Minibinder against a bacterial CBS domain protein, one round at a time

The target is a CBS domain-containing protein from Bacteria.

Target sequence: MRVLELMHTHVVTVQPEDTLRDAVDKMDLYQVSGLPVVDEEGHLVGVITEHDIIRELLPHPGEAHTEESYRAEWQDLPTRASRVRGMQVKQAMTSNVIAVDENTDVLEAAAIMLQKKVKRLPVTAEGKLVGIISRIDICQAVLEDRL

Starting binder sequence: SNITDEEGKEILLTALLAQAITYPDKIDDEMKPKENDPPANKEGPVVYRLSEADIRETAEDAYDILKENGLYVDENGNPVYSKEEMVDVFLRIL

Structures and outcomes alike are computed: each effect comes from comparing a model's estimates of the interface, not from a measurement, and whether any of these designs really binds is unknown.

1. Problem: The starting design is the first running best. Leu12, on the binder's first helix, touches the target's Leu107 and Ala111. Asp29, in the loop that follows, hydrogen-bonds to Ser33, lies against Lys119 and forms a salt bridge with Arg120. How would predicted binding shift, if at all, with the L12V, D29S variant? Solution: It shifts downward, so the starting design stays. In the model Val12 still reaches Leu107 and Ala111, while Ser29 keeps only backbone pairing with Lys119. Serine has no charge to offer Arg120, which may be part of the loss, though binder Glu30 picks up that salt bridge and the two mutations can't be separated.

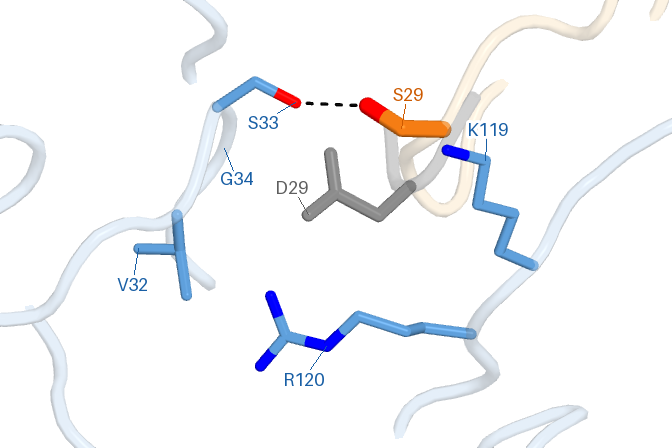
Close-up of D29S near target residues Ser33, Lys119 and Arg120, with the old side chain in gray, the new one in orange and the target in blue. Only one of the repeated predictions is pictured each time, with dashes for its possible hydrogen bonds; the description keeps to bonds found in a majority of the models.

2. Problem: Gln19, on helix 1, rests on the target's Leu114 and its side chain hydrogen-bonds to that residue's backbone. Asp37, in the long loop, has no steady contact. How would you characterise the impact of Q19M, D37Q on the bound state? Solution: The bound state is predicted to be destabilised, and the running best is unchanged. Met19 covers Leu114 and Lys117, and Gln37 now meets Lys116, but the hydrogen bond is gone. Methionine's side chain is a poor substitute for an amide there, which probably matters more than the added contact.

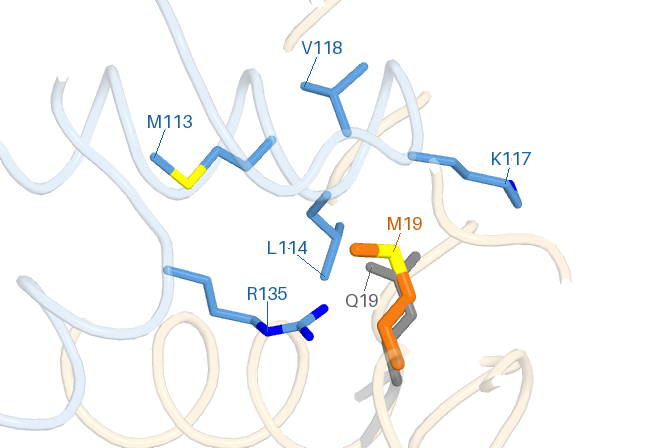
Close-up of Q19M beside target residues Leu114 and Lys117.

3. Problem: Thr58, on the binder's second helix, sits against the target's Ala111 and Leu114. Does the T58H variant enhance binding? Solution: No, it is predicted to reduce binding, and by a large margin, so Thr58 stays. Oddly, His58 keeps both neighbours and adds a side-chain hydrogen bond to the backbone of Ala111. The contacts don't explain the drop; the ring's bulk between two helices is one possible cause.

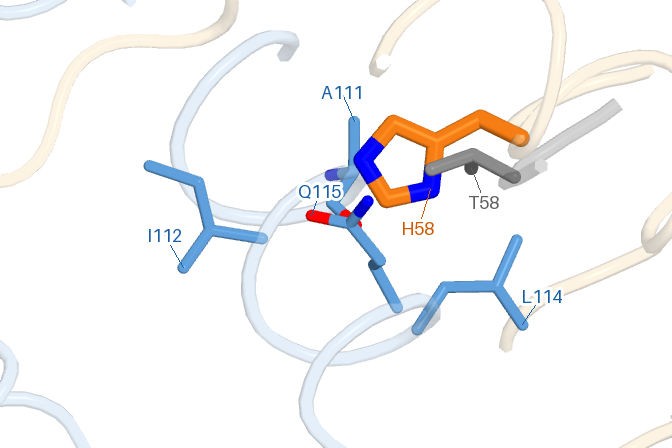
Close-up of T58H against target residues Ala111 and Leu114.

4. Problem: Glu30, in the loop after helix 1, touches only the target's Thr49. Would E30N make this a weaker binder? Solution: Not weaker, just about equivalent by prediction, and the running best keeps Glu30. Asn30 stays on Thr49 and adds a hydrogen bond to Ser33. One polar side chain has replaced another, which may be why so little changes.

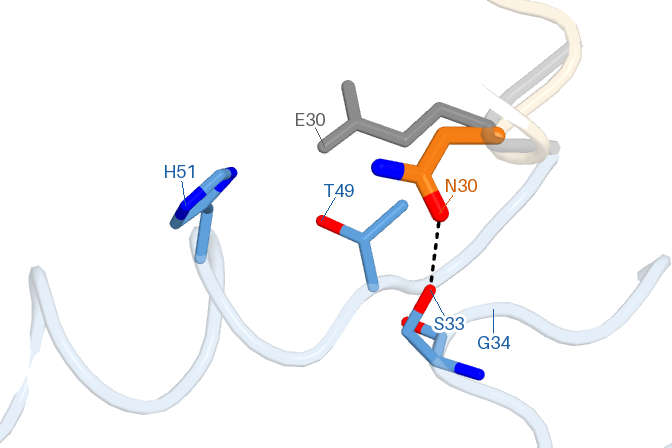
Close-up of E30N near target residues Ser33 and Thr49.

5. Problem: Back to Thr58, between Ala111 and Leu114 of the target. Could T58N give the binder a tighter hold? Solution: No, the predicted hold stays similar, and Thr58 is retained. Asn58 gives up Leu114 but keeps Ala111, with a side-chain hydrogen bond to its backbone. Histidine made that same bond and fared far worse, so the bond can't be what decides this position; asparagine's smaller size may be what makes it tolerable.

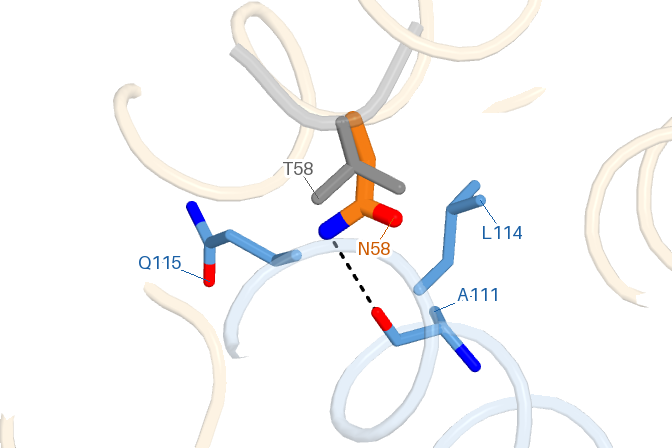
Close-up of T58N against target residues Ala111 and Leu114.

6. Problem: Lys9, near the start of helix 1, touches the target's Leu107 and Leu147 and hydrogen-bonds to the backbone of Leu147. Glu57, on helix 2, hydrogen-bonds to Gln115. How does predicted binding shift with the K9H, E57K variant? Solution: It hardly shifts, and the running best is kept. His9 holds on to Leu107 alone, and Lys57 is only marginally in touch with Gln115. The contacts given up seem to count for little, at least when both residues change together.

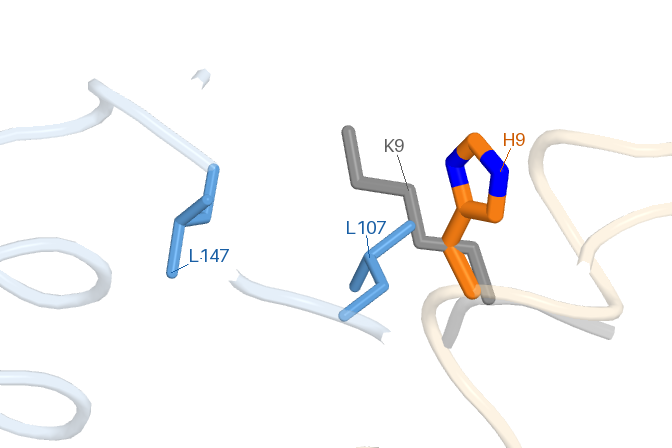
Close-up of K9H near target residues Leu107 and Leu147.

7. Problem: Gln19 still bonds to the backbone of Leu114. Asp28, where helix 1 gives way to the loop, pairs backbone to backbone with the target's Lys117 and Lys119. What is the impact of Q19Y, D28Y on the bound state? Solution: The bound state is predicted to be destabilised, and neither mutation is carried forward. Tyr19 lies on Leu114 and Lys117, and Tyr28 swings to His51, but Gln19's hydrogen bond and the backbone pairing at 28 both disappear. Losing those polar links probably outweighs the new ring contacts, though the pair can't be untangled.

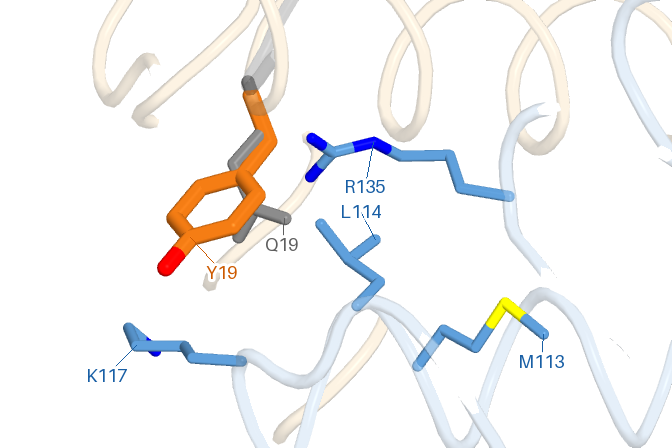
Close-up of Q19Y beside target residues Leu114 and Lys117.

8. Problem: Leu50, in the loop just before helix 2, nestles against the target's Glu108, Ala111 and Ile112, and its backbone hydrogen-bonds to Glu108. Does the L50R variant enhance binding? Solution: No, it is predicted to reduce binding, so Leu50 stays. Arg50 does gain a salt bridge with Glu108, but it loses Ala111 and the backbone bond. A charged side chain is a poor match for Ala111 and Ile112, and the salt bridge apparently doesn't repay that.

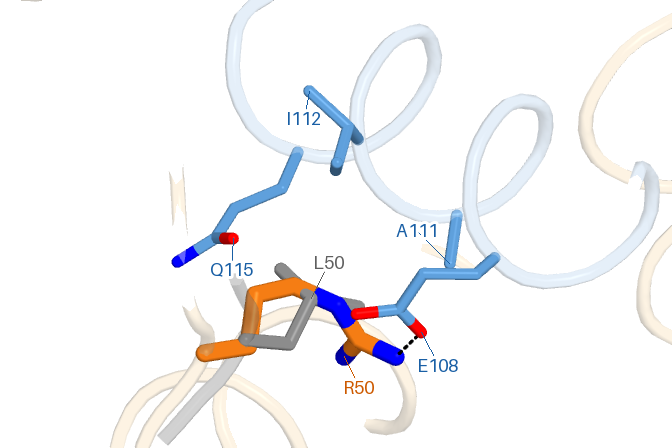
Close-up of L50R near target residues Glu108, Ala111 and Ile112.

9. Problem: Asp28 pairs through its backbone with Lys117 and Lys119, and Glu30 touches only Thr49. Is the D28E, E30F variant a weaker binder? Solution: Not weaker; stronger, by prediction, and it becomes the new running best. Glu28 keeps the same backbone pairing. Phe30 spreads over Gly34, Leu35, Pro36, Val47, Arg120, Pro122 and Ile132 of the target. A large nonpolar ring suits such a largely nonpolar patch, which is the likelier source of the gain, although the two mutations arrived together.

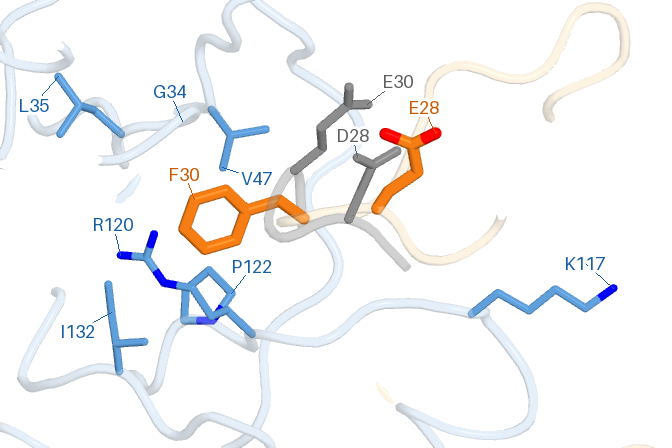
Close-up of E30F and D28E, with Phe30 near target residues Leu35, Val47, Pro122 and Ile132.

10. Problem: With Glu28 and Phe30 in place, Gln19 still bonds to the backbone of Leu114 and Thr58 still sits on Ala111 and Leu114. Could Q19K, T58K give a tighter hold? Solution: No, a far looser hold is predicted, and the running best stands. The model can't settle either lysine into a reliable position, so there are no new contacts to read. Two added positive charges close to the target's own Lys117 may be part of the trouble.

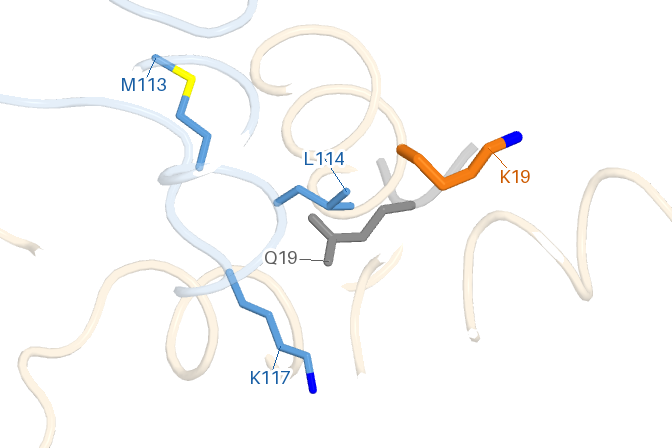
Close-up of Q19K laid onto the earlier design's pose, near target residues Met113, Leu114 and Lys117.

11. Problem: Phe30 covers the patch from Gly34 to Ile132, while Ala40, further along the loop, only grazes the target's Asn96. How does predicted binding shift with F30Q, A40H? Solution: It shifts downward, and Phe30 and Ala40 remain. His40 makes firmer contact with Asn96, but Gln30 only skims Val47, Val118, Arg120 and Pro122. A polar amide probably fills a nonpolar patch poorly, though A40H could also contribute.

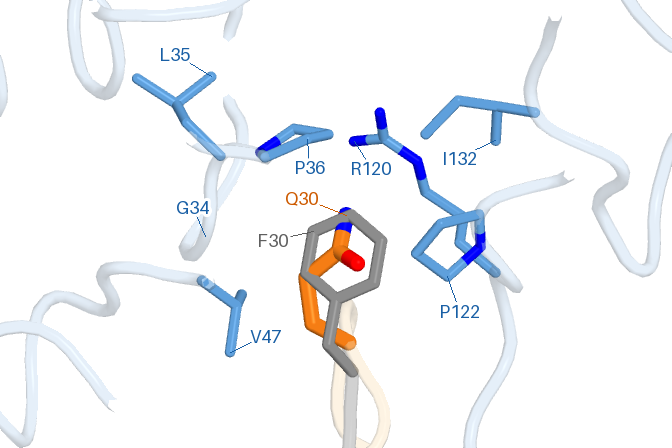
Close-up of F30Q near target residues Val47, Arg120 and Pro122.

12. Problem: Phe30 is changed again, this time along with Glu60, a helix 2 residue with no steady target contact. How would you characterise the impact of F30D, E60S on the bound state? Solution: The bound state is predicted to be destabilised, so the running best holds. Asp30 forms a salt bridge with Arg120, but binder Asp29 loses its own with the same arginine. The charge seems merely to have moved while the nonpolar cover is lost. Ser60 still touches nothing steadily.

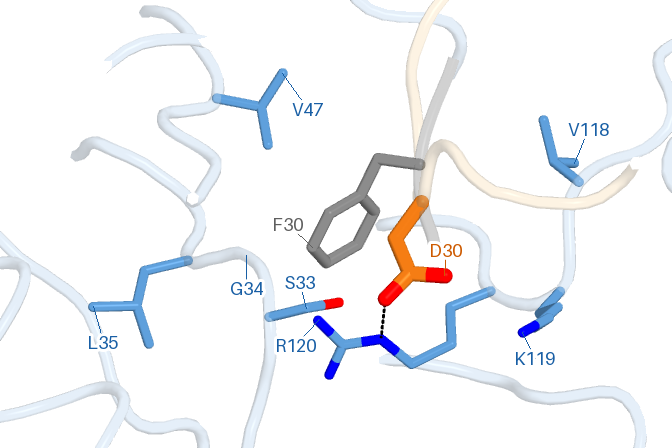
Close-up of F30D near target residues Leu35, Val47 and Arg120.

13. Problem: Met31, next to Phe30 in the loop, touches the target's Asn96 and Ile98. Does the M31Y variant enhance binding? Solution: Yes, it is predicted to enhance binding, and M31Y joins the running best. Tyr31 keeps Ile98 and adds Lys116. Its broad aromatic ring can sit well against both an aliphatic side chain and a lysine, a plausible reason for the gain. On helix 1, Leu16 and Gln19 also pick up hydrogen bonds to Arg135.

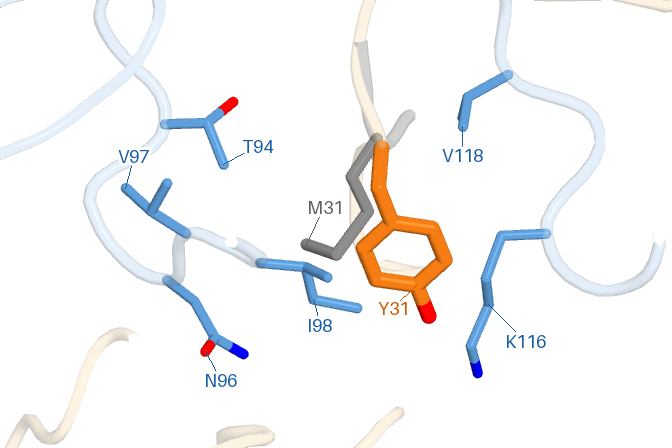
Close-up of M31Y near target residues Asn96, Ile98 and Lys116.

14. Problem: Ala15, on helix 1, only just meets the target's Leu114. Does A15L make this a weaker binder? Solution: Yes, a weaker binder by prediction, and Ala15 stays. Leu15 does settle firmly on Leu114, yet on helix 2 Asp54 loses its side-chain hydrogen bond to Gln115 and Thr58 loses Ala111. The larger side chain may be crowding its surroundings.

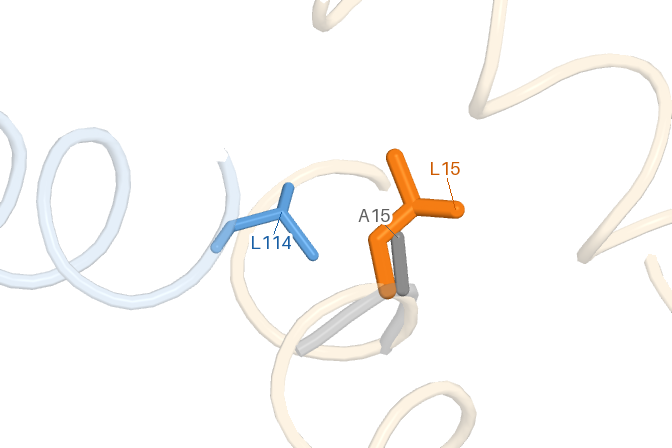
Close-up of A15L against target residue Leu114.

15. Problem: Phe30 now touches Gly34, Leu35, Pro36, Val47, Arg120 and Pro122. Could F30L tighten the hold? Solution: No, the predicted hold stays similar, and Phe30 is kept. Leu30 reaches the same six target residues. Both side chains are sizeable and nonpolar, which probably explains the near tie, even though the helix 1 hydrogen bonds to Arg135 drop out.

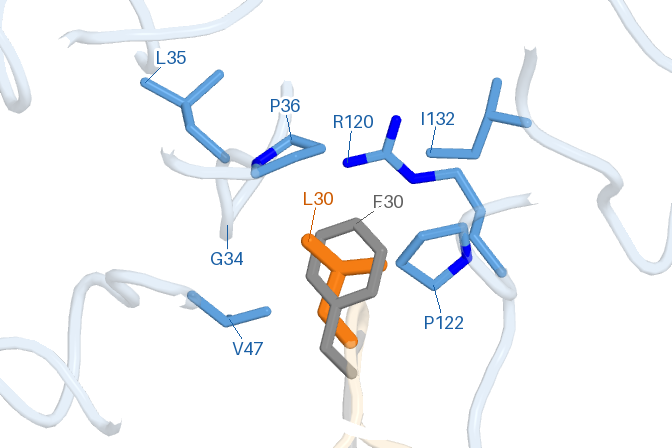
Close-up of F30L near target residues Leu35, Pro36, Val47 and Pro122.

16. Problem: Pro39, in the long loop, comes only faintly into contact with the target's Asn96. How does predicted binding shift with P39D? Solution: It doesn't shift appreciably, and Pro39 stays. Asp39 gains a backbone hydrogen bond to Asn96, but nearby Pro33 lets go of Thr94. Small exchanges like these may simply cancel out.

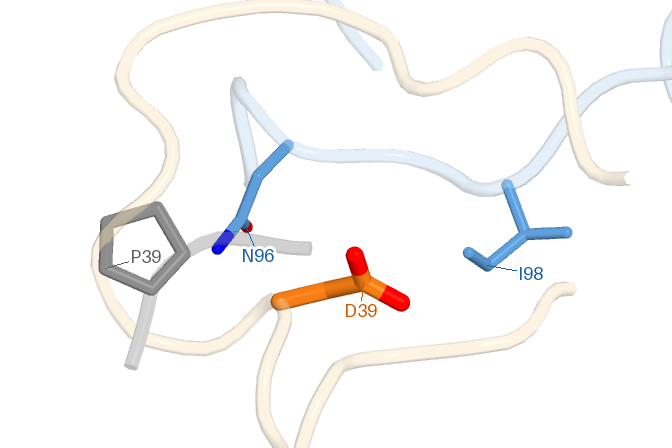
Close-up of P39D near target residue Asn96.

The overall best is therefore the variant from round 13, which carries D28E, E30F and M31Y and is predicted to bind far better than the starting design.

Final binder sequence: SNITDEEGKEILLTALLAQAITYPDKIEDFYKPKENDPPANKEGPVVYRLSEADIRETAEDAYDILKENGLYVDENGNPVYSKEEMVDVFLRIL

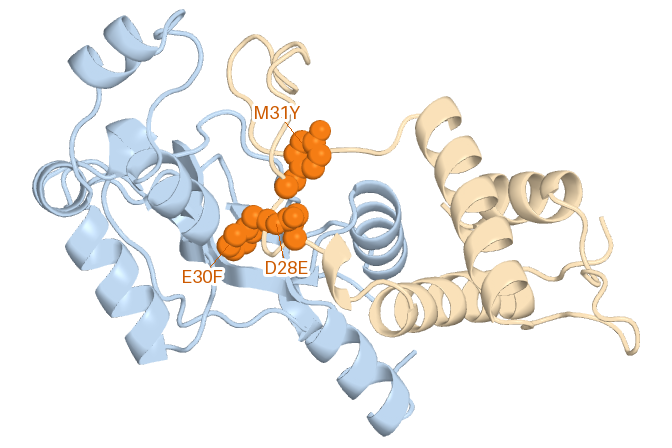
The whole final complex, target in pale blue and binder in pale orange, with the side chains that differ from the start shown as orange spheres.

What does this target want from a binder? The predictions favor a large nonpolar side chain at position 30, Phe or Leu, over the patch formed by Leu35, Pro36, Val47 and Pro122; Gln and Asp look worse there, though each was tried with a second mutation. At 31 they favor Tyr, against Ile98 and Lys116. Position 50 should stay nonpolar beside Ala111 and Ile112, even with Glu108 close by to tempt a positive charge.

Where the helices meet the target, size matters. Position 58 accepts Thr or Asn but not His, and Ala suits 15 better than Leu. Gln19 is worth keeping for its bond to the backbone of Leu114: Met, Tyr and Lys all came out worse, but always with a partner mutation. The same doubt covers the losses seen with D29S and D28Y. Lys9, Glu57 and Pro39 look more forgiving. Above all, avoid trading nonpolar cover for a lone salt bridge, and don't assume that an extra contact means a better predicted binder.